Q: The target is the Replication factor A C-terminal domain-containing protein from Caenorhabditis briggsae.

Target sequence: MMKLTLWKDQALKINPQMFSGKVVHGKRLIVKKTENGFISLTMNNHSYFIPISGMENEQVDKLWSWYTNERSSVTIVEQSFQPIAVPKPLHDVQTVEGLFASKATILSIDLDNTFYKGCPECQKSGCEKTLEQFSWIVKLQVNLGDGDTSLHAVVFSSVGERLIEMDGNALANMKQSDIFEHDKLIERLVGMEREWFIRTKKSSFNNKLEHVITGW

Starting nanobody: QVQLVESGGSLVQPGGSLRLSCAASGRIFGNLEMGWFRQAPGKEREFVAAIDLSTGSTNYADSAKGRFTLSRDNTKNTVYLQMNSLKPDDTAVYYCAALELYAYGDVYSETIYWGQGTQVTVSS

Co-folded model of the target and the binder:
């Protein structure tokens, strides 16, 4: 069982009786660890709840069943709600919005554009905080192929860091000090075959479909 | 913050040509797509053309293909829209715009930055 602390306008908006005994999806909550290792949750200006019906997925149904039947006898390890990627070949990924799982090989990577300067908190390059402090944020631009279809996709931030096994600041320093080592590191990803999780989303800027690798 | 400054709007005769420019200032680190939208009186704003500043890849609306050319100068963070064979229907306020695609945690988001616009008038 964890304590959630609400602040300011969020505390004024919430009637606890509307949410008591109900399932909600909490987004962007802050985890705090206190003395003796107690863990608590709090909200900030970016935190929010999404109302969830009891039939949205199996994890919600399991939590509801536990809440009604078993909650008094166990210490809870919370499990996050995760959307399920739909298996599709690359040909189909490029035509509709969604989250997909596609077996593909990295055919090429843009060596010249592997990171950008962004806010450590929100990762935007135009954030006011970037003027005072910044982090180098990984952004890899790859072409995926499966034999008949190729697809341009982007890998951001922690997903990119996991792929190259290096954080963005270290990658940027490597490029500045030894561009050959940077290029060699990035080029080693060429030929890597995985079942990639790809989010396809239509840009409101120009209505083109954009593809982001969210994992593998 | 990204700030966008348009220039080059003017009055031209049908069949004429005009070049618009848009300079981006502020912290620009190669994570932008830049382009042009236009809004005629009484109409909705519509997409005209865009270029990815990192790759040079371009995209044009059907109404712009063959007549308009978008180019970039990355040393100045500036894009240019060369407009040829102008028609009265091209009369509009032209807005420079920039798109930033980024990750915030596990969520992917867009931010669009807008210029203040420059007037293009095509009339005889």

A: All structures and binding effects here are computed predictions, not measurements.

Q: What does Ala98→Leu/Gly105→Ile do in the nanobody's CDR3?

A: Ala98 grazes the target's Phe205, and Gly105 has no settled partner. Predicted binding is weaker, so the start remains the running best. The candidate has no reliable pose, leaving no contacts to explain why.

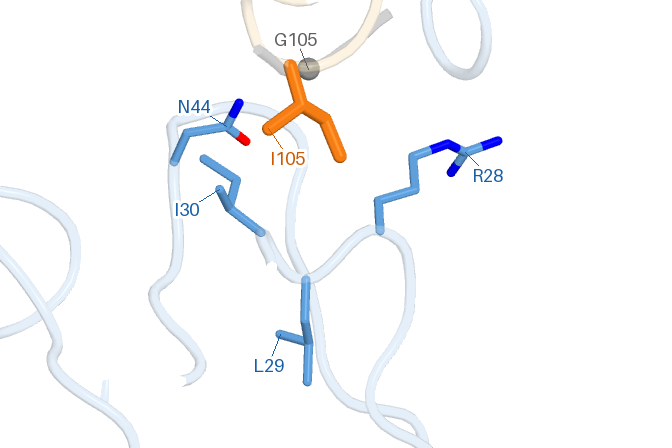
Gly105→Ile near target Arg28, Leu29, Ile30 and Asn44, with the old residue gray, the new orange and the target's blue. The close-ups each come from a single predicted structure, whose polar contacts are dashed; the discussion ignores those that don't recur across predictions.

Q: What about Phe29→Gln/Glu100→Gln?

A: Phe29 in CDR1 brushes target Tyr116 and Ser125. Glu100 in CDR3 rests against target Lys124 and Ser125, hydrogen-bonding to the serine. Predicted affinity decreases, and the pose is uncertain. Removing a negative charge beside a lysine may contribute.

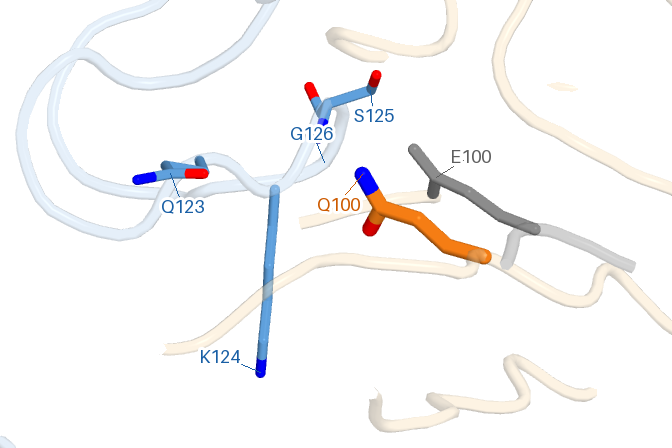
Glu100→Gln beside target Gln123, Lys124, Ser125 and Gly126.

Q: And Glu100→Ala/Tyr108→Asp?

A: Glu100 holds that same target loop, while Tyr108, also in CDR3, lies against target Arg199 and Val212. The pair is predicted to be deleterious. No dependable pose emerges, perhaps because a hydrogen-bonding group and a broad packing surface disappear together.

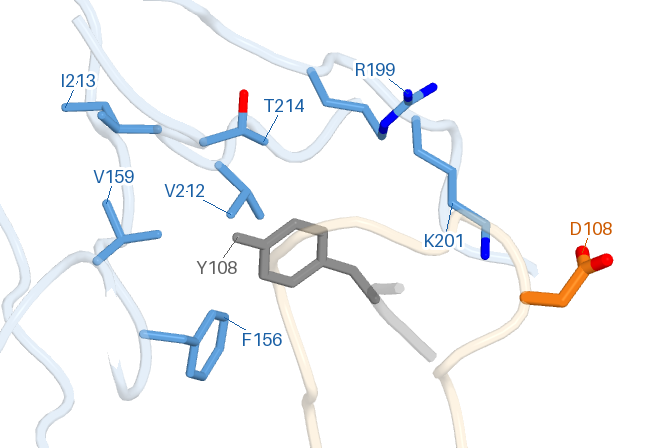
Tyr108→Asp laid onto the earlier pose, near target Phe156, Arg199, Lys201 and Val212.

Q: How does Ser54→Phe fare?

A: Ser54 in CDR2 touches only target Asn113. Predicted binding is much stronger, and this becomes the running best. Phe54 keeps that contact and reaches Phe115, Lys139 and Gln141 in the target's strands. Binder Thr55 also meets Gln141, and Glu100 gains a hydrogen bond to the backbone of target Gly126. The ring probably covers a surface that serine is too small to reach.

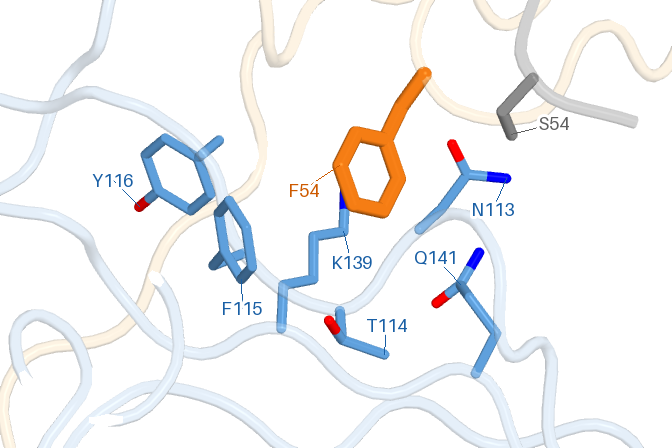
Ser54→Phe among target Asn113, Phe115, Tyr116, Lys139 and Gln141.

Q: What happens with Gly30→Ser/Tyr108→His?

A: Gly30 in CDR1 has no consistent contact, and Tyr108 now leans on target Arg199, Lys201 and Val212. This candidate is expected to be a weaker binder. Ser30 skims target Tyr116 and Lys117, and His108 keeps the tyrosine's partners, but binder Ile28 and Tyr104 lose target Lys117 and Gln123, respectively. Those losses or the smaller ring may be responsible.

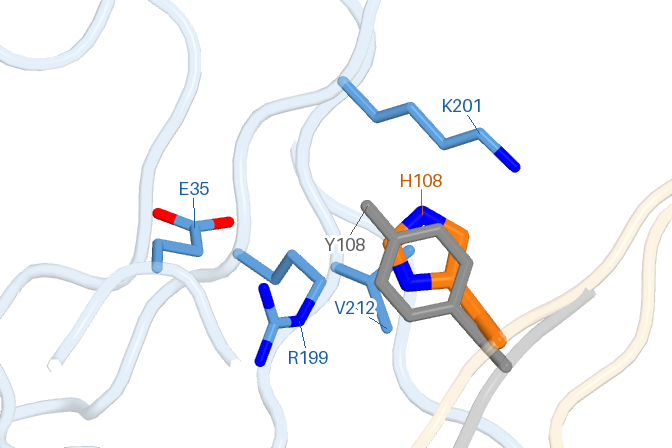
Tyr108→His beside target Arg199, Lys201 and Val212.

Q: And Phe54→Ser/Leu101→Ser?

A: Phe54 covers the patch around target Phe115, and Leu101 in CDR3 sits against target Phe156. Predicted affinity decreases sharply, with no trustworthy pose. Undoing the Phe54 gain likely explains at least part of this; the leucine's share cannot be separated.

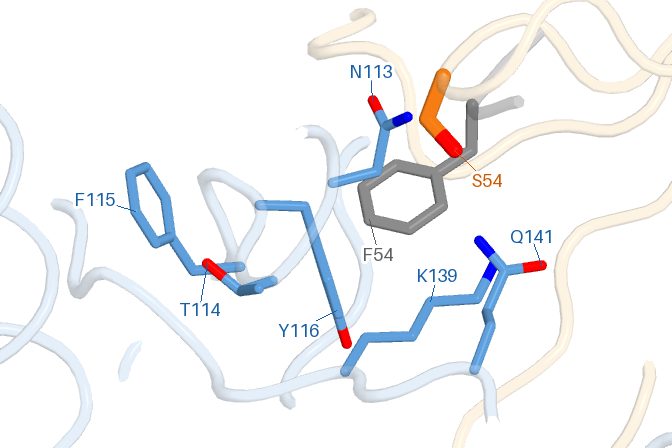
Phe54→Ser near target Asn113, Phe115, Lys139 and Gln141.

Q: What does Glu33→Arg/Asn59→His do?

A: Glu33 in CDR1 contacts target Phe205 but sits near another acid, target Glu210. Asn59 in CDR2 touches target Lys208. Predicted affinity increases, and both substitutions join the running best. Arg33 keeps Phe205 and forms a salt bridge with Glu210, while His59 has no stable partner. Turning repulsion into attraction is the likely reason, though neither substitution appears alone.

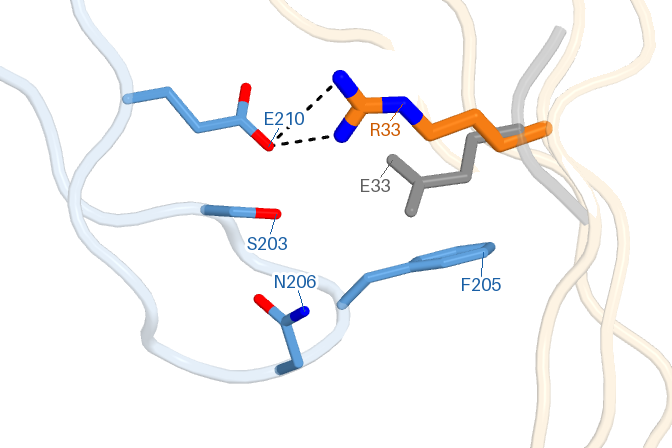
Glu33→Arg beside target Ser203, Phe205, Asn206 and Glu210.

Q: How about Arg27→Phe/Thr111→Glu?

A: Arg27 in CDR1 rests on target Leu131, and Thr111 in CDR3 just reaches target Lys124. Predicted binding is weaker. Glu111 makes a salt bridge with Lys124, but Phe27 finds no lasting contact, the nanobody shifts, and its Asn31 loses a hydrogen bond to target Lys139. The rearrangement seems to cost more than the bridge provides.

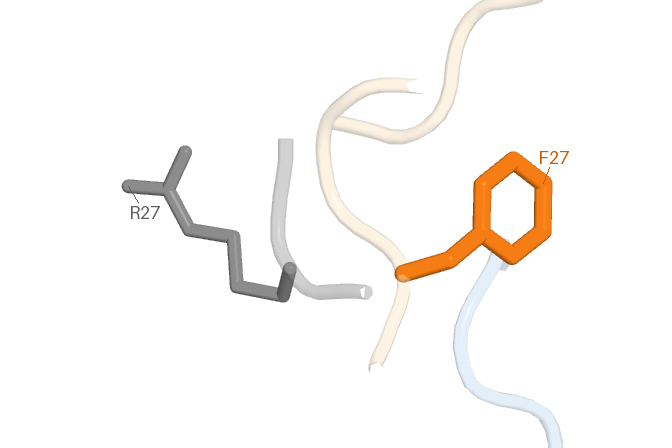
Arg27→Phe, with the old binder laid onto the new pose and no target residue close enough to draw.

Q: What comes of Ala97→His/Ile112→Leu?

A: These CDR3 residues both touch target Phe205, Ile112 only lightly. The pair is predicted to be deleterious. His97 still meets Phe205, Leu112 grazes target Ser204, and binder Phe47 loses target Asn206. The bulkier histidine may disturb how this target loop sits against the framework.

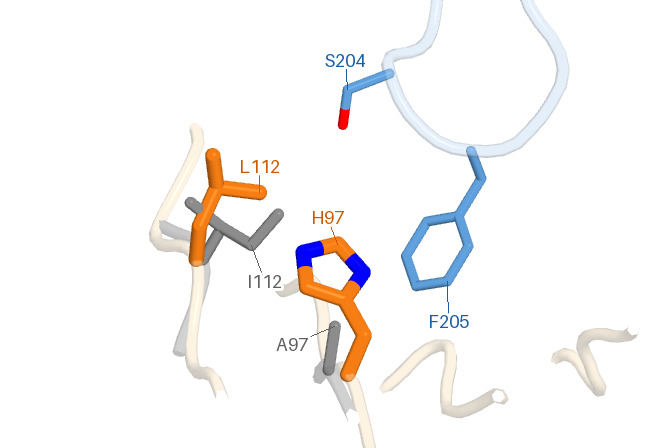
Ala97→His/Ile112→Leu beside target Ser204 and Phe205.

Q: And Arg27→Phe/Leu99→Pro?

A: Arg27 contacts target Leu131, and Leu99 in CDR3 contacts target Phe205. This is expected to be a much weaker binder. Pro99 retains Phe205 and Phe27 brushes target Ser125, but the pose moves. Binder Phe54 loses target Phe115 and Tyr116, and Asn31 again loses its bond to target Lys139. Proline may distort CDR3, although both candidates carrying Phe27 shift, so either substitution could matter.

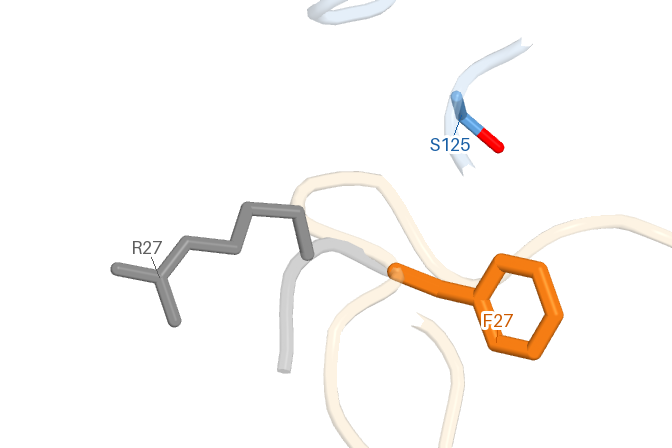
Arg27→Phe near target Ser125, with the old binder laid onto the new pose.

Q: What about Asp106→Tyr/Ile112→Val?

A: Both make marginal CDR3 contacts, Asp106 with target Val159 and Thr214, and Ile112 with target Phe205. Predicted affinity decreases. Tyr106 settles against target Gln82 and Thr214, while Val112 loses touch. Binder Leu101 and Tyr102 come away from target Phe156 and Gln123, respectively, suggesting that the new packing comes at its neighbors' expense.

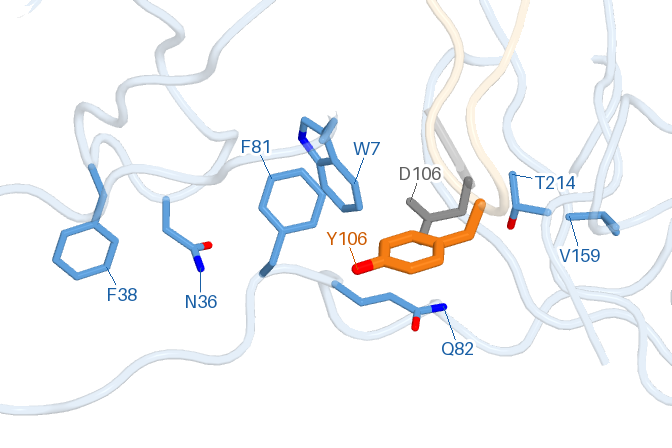
Asp106→Tyr near target Gln82, Val159 and Thr214.

Q: How does Ala103→Val fare?

A: Ala103 in CDR3 lies against target Phe156. Predicted binding is weaker. Valine keeps that contact, but binder Tyr102 loses target Gln123. A branched side chain may fit less well here and nudge the loop.

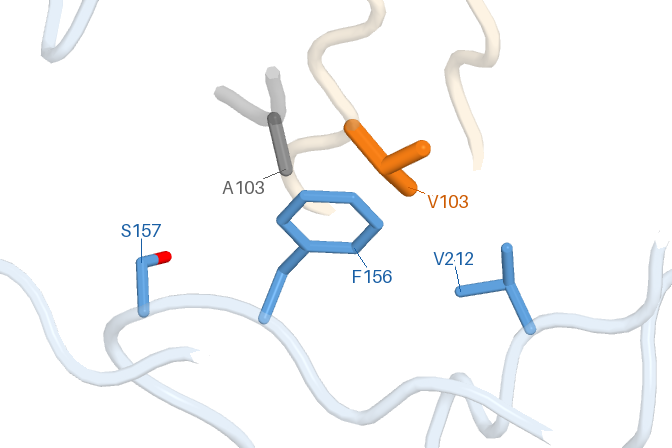
Ala103→Val beside target Phe156, Ser157 and Val212.

Q: And Phe29→Leu/Gly105→Gln?

A: Phe29 now contacts target Lys117, Ser125, Thr130 and Leu131, while Gly105 skims target Ser157, Ser158 and Val159. The pair is predicted to be roughly neutral and is not kept. Leu29 only brushes target Ser125, and Gln105 grazes target Trp7, Lys32 and Thr42. Binder Asp106 gains a hydrogen bond to target Ser158, but CDR3 loses packing elsewhere. The contacts do not explain why so little changes overall.

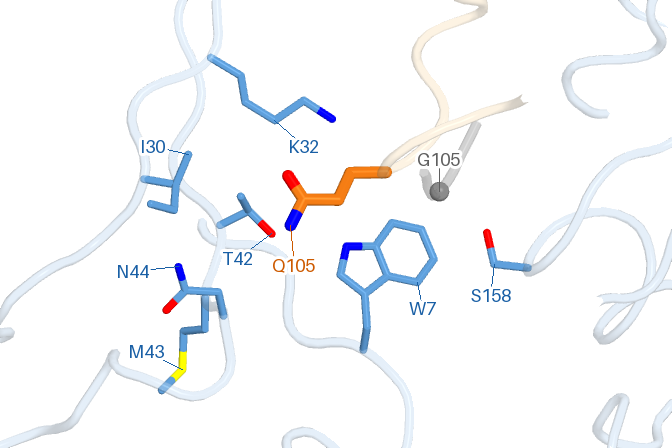
Gly105→Gln near target Trp7, Lys32, Thr42 and Ser158.

Q: What does Leu99→Asp/Val107→Asp do?

A: Leu99 touches target Phe205, and Val107, further along CDR3, has no regular partner. The pair is predicted to be beneficial and enters the running best. Asp99 stays against Phe205, Asp107 forms salt bridges with target Arg199 and Lys201, and binder Arg33 gains a hydrogen bond to target Ser203. Charge pairing plausibly outweighs losses such as binder Ala103's contact with target Phe156, but the two substitutions cannot be credited separately.

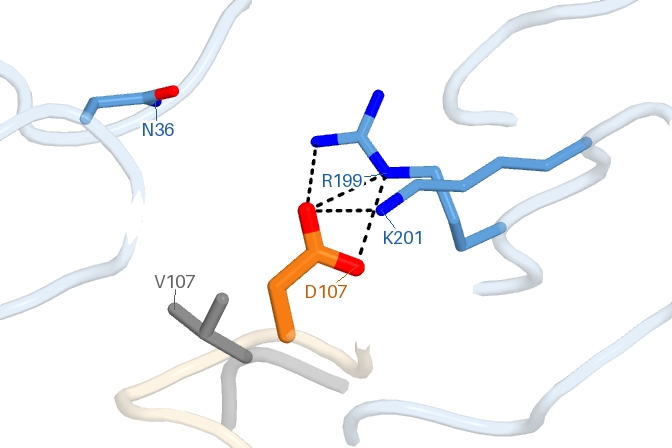
Val107→Asp beside target Asn36, Arg199 and Lys201.

Q: How about Ala97→Pro/Tyr108→Lys?

A: Ala97 lightly touches target Phe205. Tyr108 spans target Phe156, Arg199, Lys201 and Val212, with a backbone hydrogen bond to Lys201. Predicted affinity decreases. Pro97 presses against Phe205, and Lys108 keeps Phe156 and Val212 and forms a salt bridge with target Glu210, but gives up Arg199 and Lys201. Lysine probably suits those basic neighbors poorly, and proline may also strain the backbone.

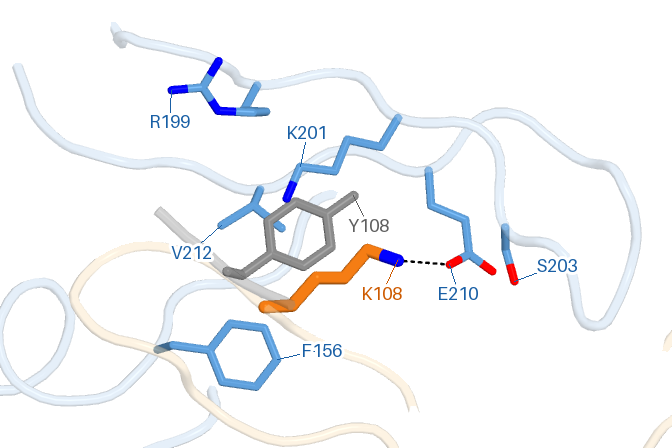
Tyr108→Lys among target Phe156, Arg199, Lys201, Glu210 and Val212.

Q: Which design comes out best overall?

A: The one carrying Glu33→Arg/Ser54→Phe/Leu99→Asp/Val107→Asp. Its predicted binding is much stronger than the start's, and its interface is modelled with confidence.

Final sequence: QVQLVESGGSLVQPGGSLRLSCAASGRIFGNLRMGWFRQAPGKEREFVAAIDLFTGSTHYADSAKGRFTLSRDNTKNTVYLQMNSLKPDDTAVYYCAADELYAYGDDYSETIYWGQGTQVTVSS

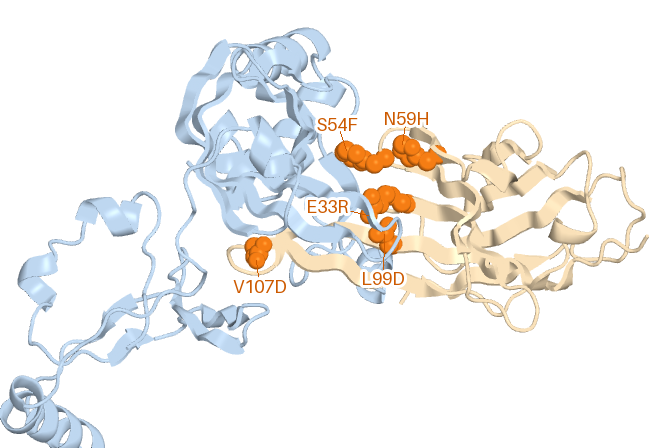
The final complex, with the target pale blue, the binder pale orange and side chains that differ from the start as orange spheres.

Q: What does this target want from a binder?

A: The predictions favor a large aromatic side chain at binder position 54, covering the patch around target Phe115; this is the only gain traced to a single substitution. They also favor complementary charges, with Arg33 facing target Glu210 and Asp107 facing target Arg199 and Lys201, though each arrives with a second substitution.

Around these, the favored design surrounds target Phe205 with Arg33, Phe37, Ala50 and Asp99. It keeps Glu100 hydrogen-bonded to the target's Ser125 loop, hydrophobic Leu101 on target Phe156, and aromatic Tyr108 across target Arg199 and Val212.

The predictions disfavor valine in place of the small Ala103. Less certainly, since these changes come in pairs, they disfavor replacing Glu100, Leu101 or Tyr108, enlarging Ala97, or introducing Phe27 or Pro99. A new salt bridge is no guarantee of stronger predicted binding when existing contacts are lost along with it.